# Designing a minibinder against a Helicobacter pylori OmpA family protein

The target was the proteobacterial sortase system OmpA family protein from Helicobacter pylori.

Target sequence: MGLLAGPALAIFGALRAAEMEKKLENAKARYEEIRVRFEEAVVMIDQFQAIEKMAMYFTRQITKFDALFFSLSQEAIATMKKHHYDTSLYNQKEKDQLCVTVSTLSSLSAFLKVSIMDEHQKLNEKVQNVLILMRKQINALESGQKSRHYDVAMIQSNQTSLENL

Starting minibinder sequence: MKIKFTKEALEILGVPEEAIEIVLEETKGLDGFAAIELAFMYAKGKDEEPYKEFKKRLLKNKKV

The predicted pose of the binder on its target:
């Protein structure tokens, strides 16, 4: 190779080193860009996971509520038919069950209006307060179902609190 | 007892869409238990003879 004398070989080696250095700088910049985008994606995943957990919990509570309402509505229908839709024949227990049935319906309507995410795709701040009232209502309804004695005043109070949120 | 239904509540109960405004209007002047019965008749008992007779009476003789 008589064409690559010592000075020409040194210049070619320096040009290759400079080219490799430029490629390394480009690879570092690309890696850093990918790393930043990955971290942004991890943050987004964490936010959506928190919303998903809240939505799943909310759905479980609504499912419990719907089952309680269905049972109450079946009992209400049976009471109405038993008395041929004559409200003067209802005893106090039957009146209490009808009140509770309507309060449960109103509570379910209010729960279904709640949005888990706000307009910025973040968790709605009032969801926590709604869930507290949902749990209070579920506990009151389940207790009344077990004992066959509903605390009508508490159930109506919880409904009113929910409607005022 | 006083009861105020909403359109959404009556939809959940199963009141047909064409009857929702009727039920909202008719229950305003009723005792709470009668209002519950009316709503459930429209939602669950529409083929029952008491429902048909009750509806005819309310629509014919309604007062403000």

All structures and outcomes described here were computed, and none was measured in an experiment.

## Trial 1: M1S and T6L

Swapping M1S and T6L together, both in the binder's opening loop, was predicted to be very harmful. M1 had rested against target C99, while T6 only grazed target S109. The variant could not be placed reliably on the target. Serine may have been too short and polar to replace methionine, or leucine may have disturbed the start of helix 1, but the two effects could not be separated. The starting design remained the incumbent, the best design so far.

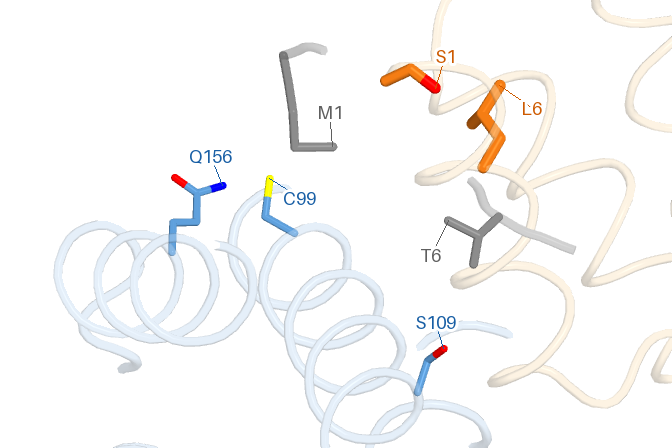
M1S and T6L laid onto the earlier pose with target C99, S109 and Q156, showing old side chains in gray, new ones in orange and target residues in blue. These views use one predicted model apiece and draw its polar contacts as dashes; the text follows the consensus of the predictions, so the two can differ.

## Trial 2: M41E

M41E, in binder helix 3, brought a large predicted loss. Methionine had leaned on target Y85, and with glutamate there was no trustworthy model of the complex. A carboxylate is costly to remove from water, so it was probably a poor partner for the tyrosine ring. The swap was dropped.

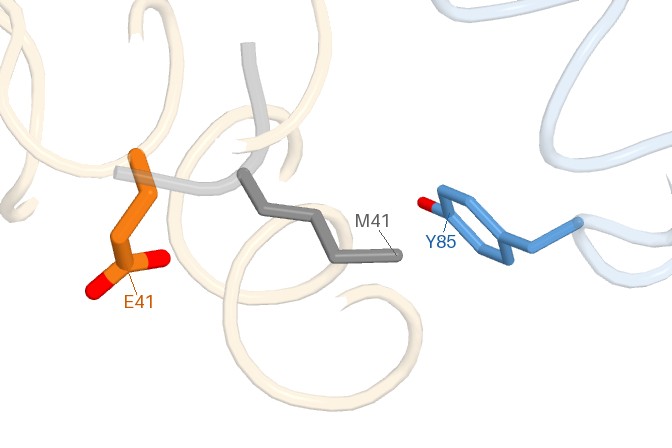
M41E beside target Y85.

## Trial 3: A19K

A19K, in binder helix 2, was predicted to be harmless but offered no advantage. Neither side chain kept a lasting contact with the target. Elsewhere, binder R57 gained a hydrogen bond to the backbone of target H84, and binder E48 lost its salt bridge to target K81. The incumbent stayed.

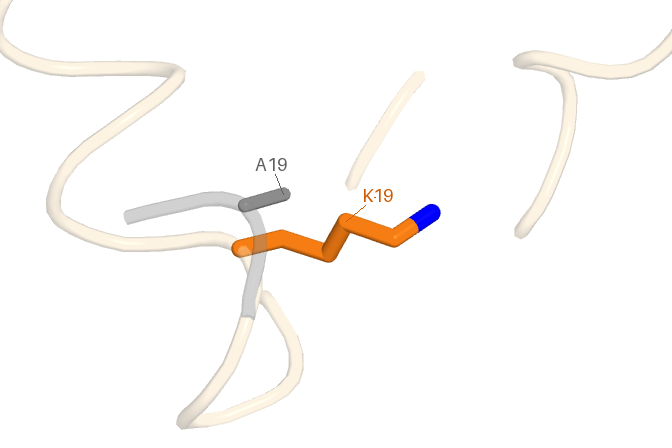
A19K, with no target residue near enough to draw.

## Trial 4: E48A

With E48A, in binder helix 4, the modelled interaction got weaker. Glutamate had formed a salt bridge with target K81, whereas alanine made no persistent contact. Losing the charge pair was a plausible cause, although the same bridge had vanished in trial 3 without a penalty. E48 was retained.

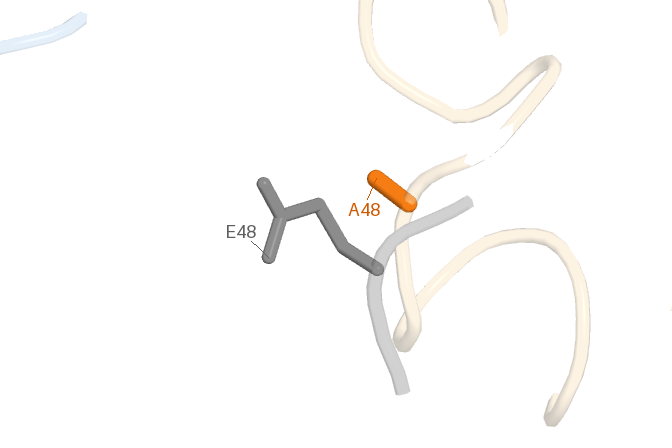
E48A, with the old binder laid onto the new pose and no target residue in drawing range.

## Trial 5: F40V

F40V, in binder helix 3, was expected to reduce affinity sharply. The phenylalanine ring had spanned target S73, A76, I77 and M80, a mostly nonpolar stretch of helix. The valine variant found no convincing position on the target. Valine is hydrophobic too, but it is much smaller and less comfortable in a helix, and it probably left this patch uncovered. F40 stayed.

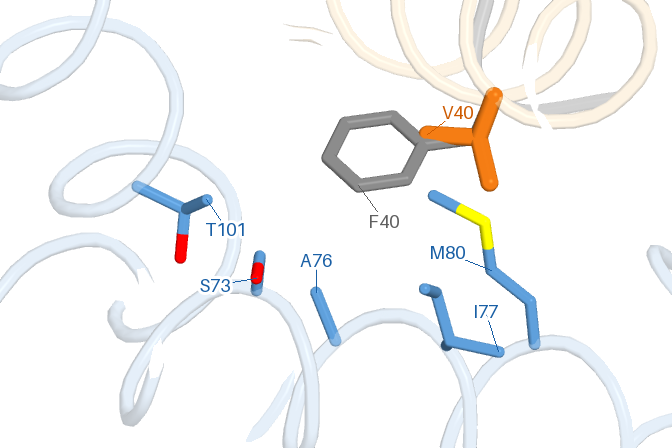
F40V with target S73, A76, I77, M80 and T101.

## Trial 6: E8D

E8D, in binder helix 1, was predicted to boost binding. Both glutamate and aspartate lay against target K113 and formed a salt bridge with it, so the contacts did not explain the gain. Aspartate carries the same charge on a shorter arm, which may have held the pair with less loss of flexibility. This variant became the incumbent, carrying D8 forward.

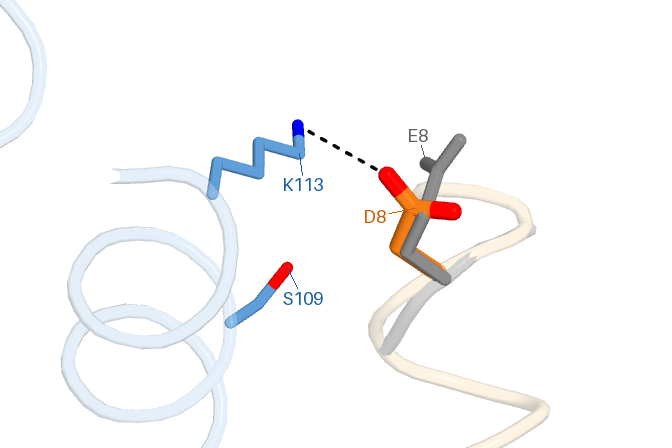
E8D near target S109 and K113.

## Trial 7: L13V

L13V, also in binder helix 1, was predicted to diminish binding severely. Leucine had touched target L105, and after the swap the binder's placement became uncertain. Valine is shorter and branches next to the backbone, so it may have loosened either that hydrophobic contact or the binder's own fold. The incumbent kept L13.

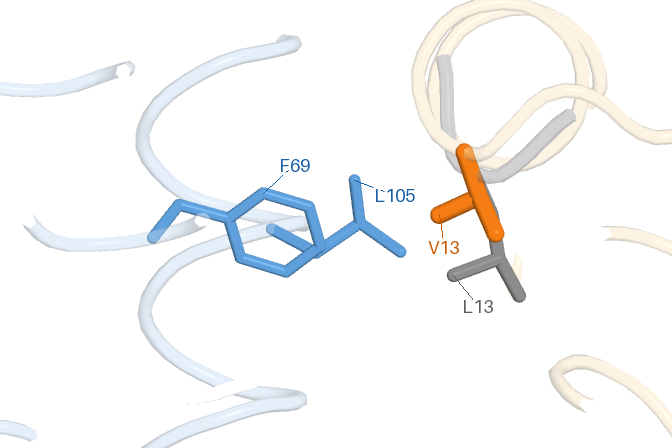
L13V with target F69 and L105.

## Trial 8: I36M

A large predicted loss followed I36M in binder helix 3. Isoleucine had nestled against target L98 and V102. Methionine kept both partners and also reached target T101, so lost contacts were not the explanation. The site may have needed the compact, branched shape of isoleucine, and touching more of the target did not make a better fit. The swap was rejected.

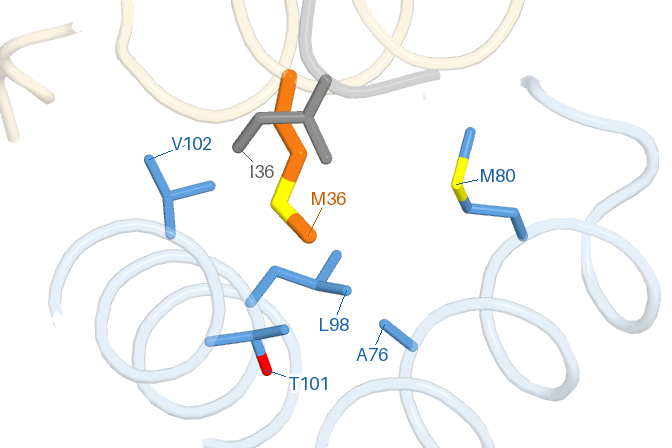
I36M among target A76, M80, L98, T101 and V102.

## Trial 9: I36Q

I36Q, at the same position, was predicted to be very harmful. The contacts with target L98 and V102 gave way to a complex too uncertain to interpret. Like methionine, glutamine is long and flexible, and it also brings a polar amide to a greasy surface. Both results suggested that shape mattered here, so I36 stayed.

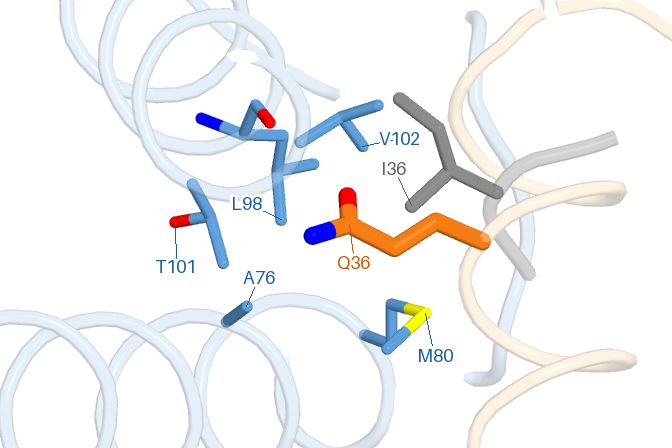
I36Q with target A76, M80, L98, T101 and V102.

## Trial 10: E37L

The modelled interaction got much weaker with E37L in binder helix 3. Glutamate had lain against target M80, Y85 and T87 while hydrogen bonding to target Y90. Leucine yielded no dependable bound arrangement. It could offer nonpolar surface but could not accept a hydrogen bond, which may have been what located this helix. The swap was discarded.

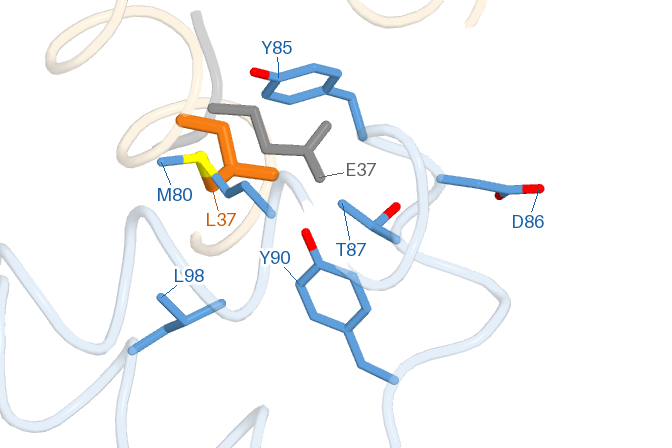
E37L with target M80, Y85, D86, T87, Y90 and L98.

## Trial 11: F33I

F33I, in binder helix 3, was expected to reduce affinity. Phenylalanine had covered target T87, K95, L98 and C99. Isoleucine kept T87, K95 and L98 and picked up target Y90, but no longer reached C99. A broad, flat ring probably bridged this surface better than a smaller aliphatic group. The incumbent kept F33.

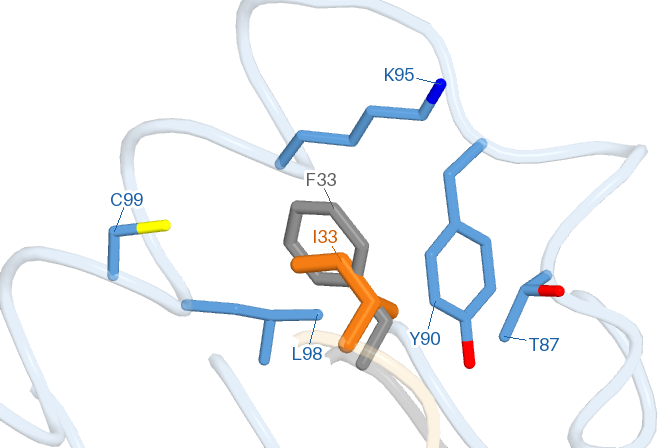
F33I with target T87, Y90, K95, L98 and C99.

## Trial 12: M1Q

M1Q, at the binder's N-terminus, gave a predicted loss. Methionine had sat against target C99, which glutamine only brushed. The two side chains are similar in length, so the nonpolar thioether probably suited cysteine better than an amide did. This agreed with trial 1, without showing how much of that larger loss came from serine. M1 was kept.

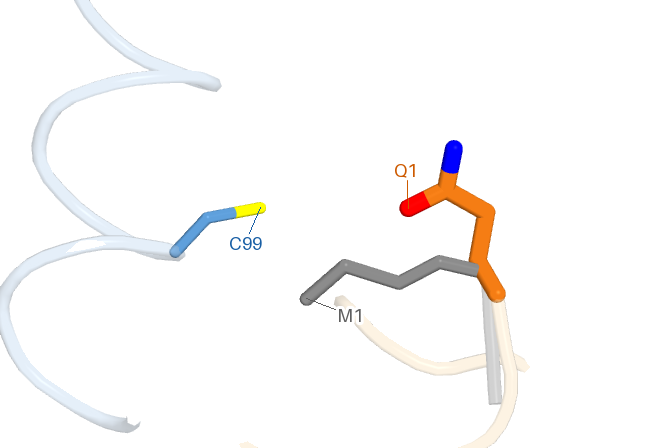
M1Q beside target C99.

## Trial 13: E37Y

E37Y, in binder helix 3, was predicted to diminish binding greatly. Where glutamate had fitted among target M80, Y85 and T87 and bonded to Y90, tyrosine left the docking unresolved. Its hydroxyl can form hydrogen bonds, but sits at the far end of a bulky, rigid ring. Together with the leucine result, this suggested a need for a slim side chain with a well-placed acceptor. E37 stayed.

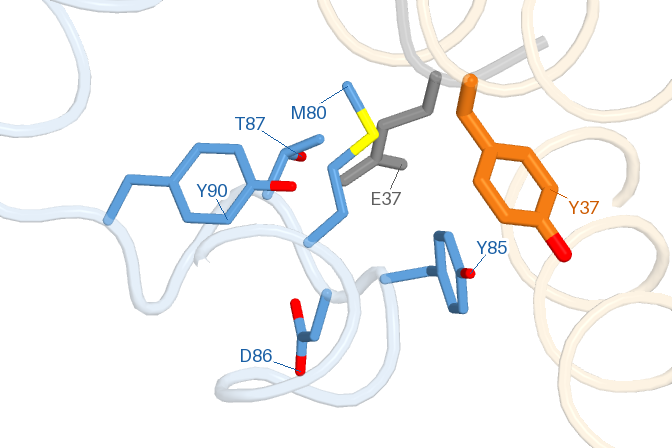
E37Y laid onto the earlier pose, with target M80, Y85, D86, T87 and Y90.

## Trial 14: F33K and F40E

Combining F33K and F40E in binder helix 3 was predicted to be very harmful. F33 had covered target T87, K95, L98 and C99, and F40 had covered target S73, A76, I77 and M80. No credible complex emerged with both rings replaced by charges. Burying those charges would probably be costly, and lysine might also repel target K95, but neither swap could be blamed alone. Both were dropped.

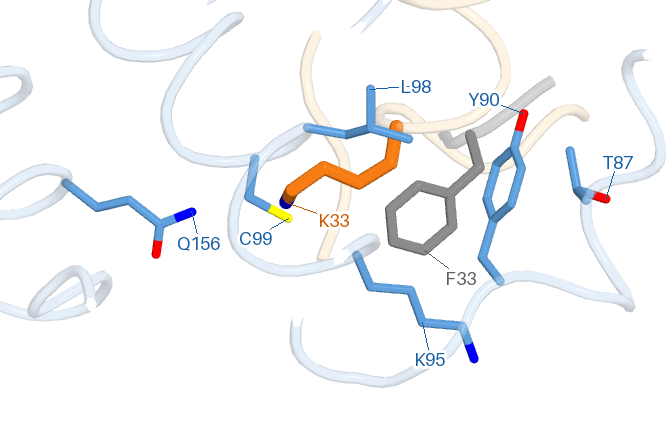
F33K laid onto the earlier pose, with target T87, Y90, K95, L98, C99 and Q156.

## Trial 15: A9E

A9E, in binder helix 1, was expected to enhance affinity. Alanine had touched only target L105. Glutamate preserved that contact, extended to target S106 and formed a hydrogen bond with it. Its methylene groups apparently served the leucine while its carboxylate served the serine. Nearby, binder F5 came into contact with L105 and binder L13 lost touch with it, hinting that the earlier L13V loss involved more than that contact. The new incumbent carried D8 and E9.

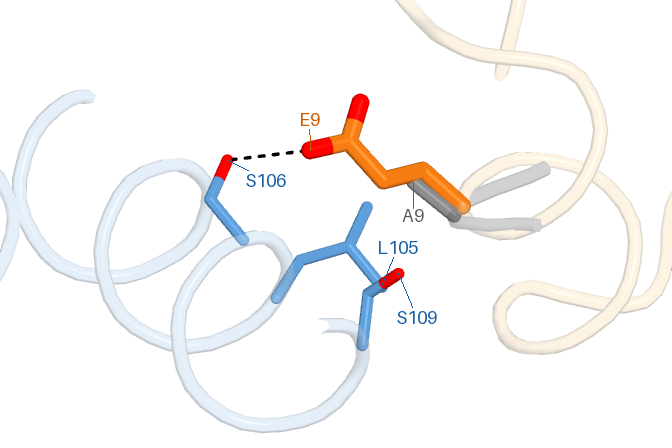
A9E with target L105, S106 and S109.

## Trial 16: K46E

K46E, in a binder loop, left predicted binding about the same. Neither lysine nor glutamate engaged the target consistently, which was probably why reversing the charge mattered so little. The swap was not adopted.

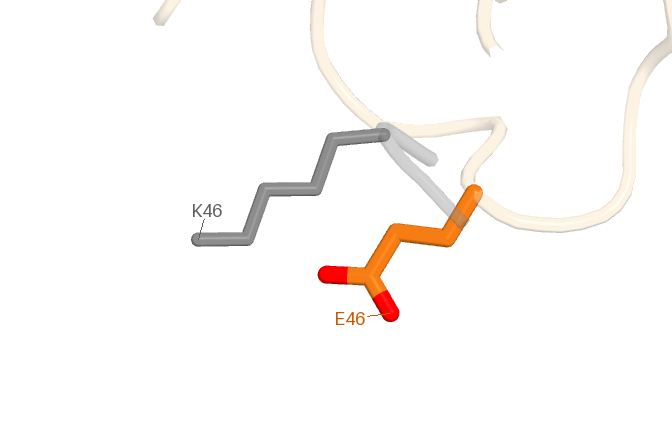
K46E, with the old binder laid onto the new pose and no target residue close enough to show.

## Trial 17: M41L

M41L, in binder helix 3, was predicted to be harmless, with no clear gain. Leucine rested on target Y85 as methionine had, preserving the nonpolar character that glutamate lacked in trial 2. Binder R57 gained contact and a salt bridge with target D86. Meanwhile, binder E37 lost touch with target T87, and the bridge from binder E48 to target K81 disappeared. These shifts may have offset one another, and the incumbent stood.

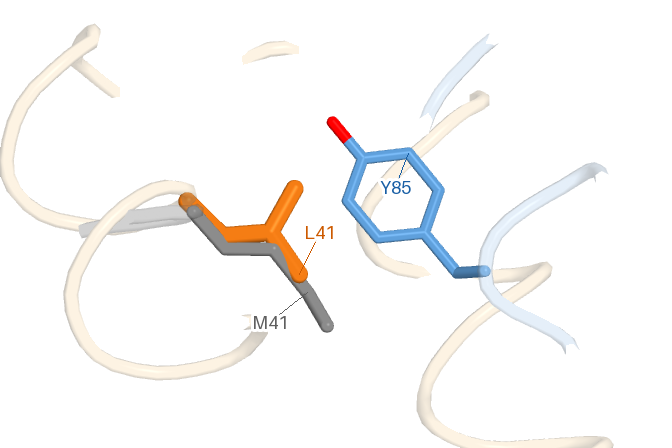
M41L beside target Y85.

## Trial 18: A19K

A19K, now made on the incumbent carrying D8 and E9, produced no appreciable change in the modelled interaction. As before, this helix 2 position had no regular partner on the target with either side chain. A19 was retained.

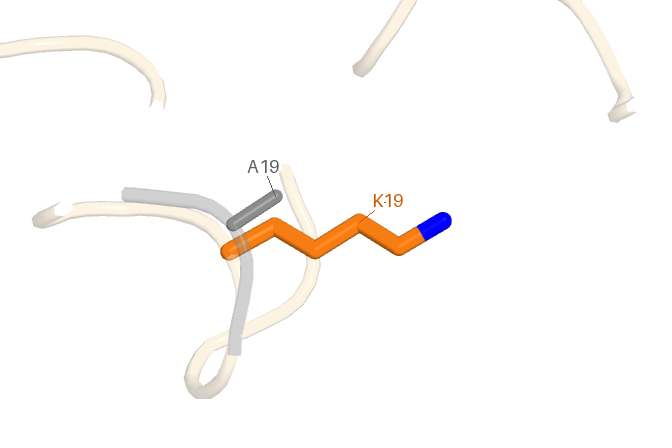
A19K, with no target residue within drawing distance.

## Trial 19: M41L and P50A

Pairing M41L in binder helix 3 with P50A in helix 4 brought a predicted gain. Both positions touched target Y85 before and after the swaps. The new contacts came from further along helix 4, where binder E53 met target H84 and binder F54 and R57 met Y85. As in trial 17, binder E37 lost target T87 and binder E48 lost its bridge to target K81.

Because M41L alone had been neutral on this same incumbent, P50A appeared to make the difference, although it was never tried without L41. Proline restricts the backbone and lacks an amide hydrogen, so alanine may have let helix 4 settle more closely against the target loop. Both swaps were carried forward.

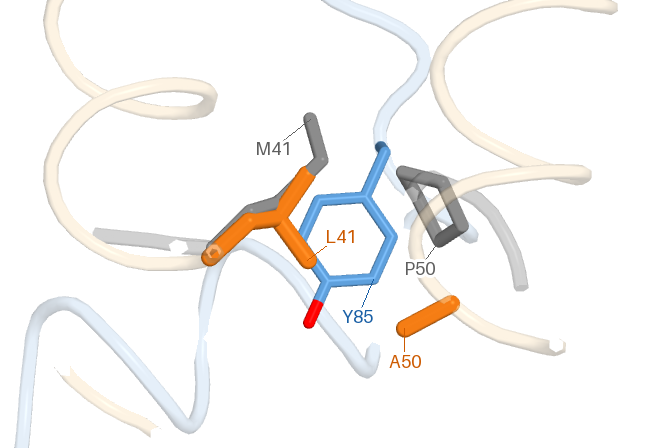
M41L and P50A with target Y85.

## The final design

The best design overall carried E8D, A9E, M41L and P50A. Its interface was modelled with confidence, and it was predicted to bind far better than the starting design.

Final sequence: MKIKFTKDELEILGVPEEAIEIVLEETKGLDGFAAIELAFLYAKGKDEEAYKEFKKRLLKNKKV

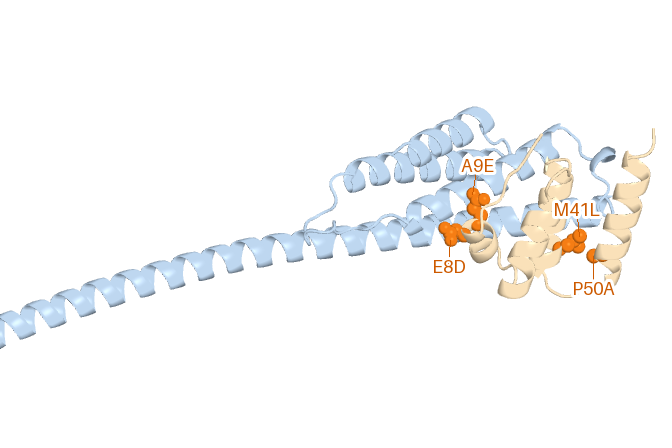
The whole final complex, with the target in pale blue, the binder in pale orange and side chains that differ from the start as orange spheres.

## What this target wants from a binder

The predictions favored a closely fitted hydrophobic center on binder helix 3. This meant an aromatic ring at 40 over target S73, A76, I77 and M80, another at 33 around target K95, L98 and C99, and isoleucine at 36 against target L98 and V102. Beside them, position 37 did best as glutamate, hydrogen bonded to target Y90.

Toward the binder's N-terminus, the models preferred methionine at 1 against target C99 and leucine at 13. Binder I3, F5 and I12 added nonpolar contacts along target V102 to L112, though they were never varied. Acidic side chains were favored where they had a partner, with aspartate at 8 for target K113 and glutamate at 9 for target S106.

At the target loop from H84 to D86, the predictions favored a nonpolar residue at binder 41 and, alongside L41, alanine at 50. In the final model, binder F54 and R57 also lay against target Y85, while R57 and N61 made polar bonds to target D86. Glutamate was preferred to alanine at binder 48, although its salt bridge was dispensable, and the swaps at 19 and 46 made little difference.

The predictions argued against shrinking the hydrophobic anchors, putting charged or polar groups on the nonpolar patches, and giving up the glutamate at 37. Even conservative swaps at binder 13, 33 and 36 were predicted to weaken binding, so the models favored matching the shape of each site as well as its chemistry.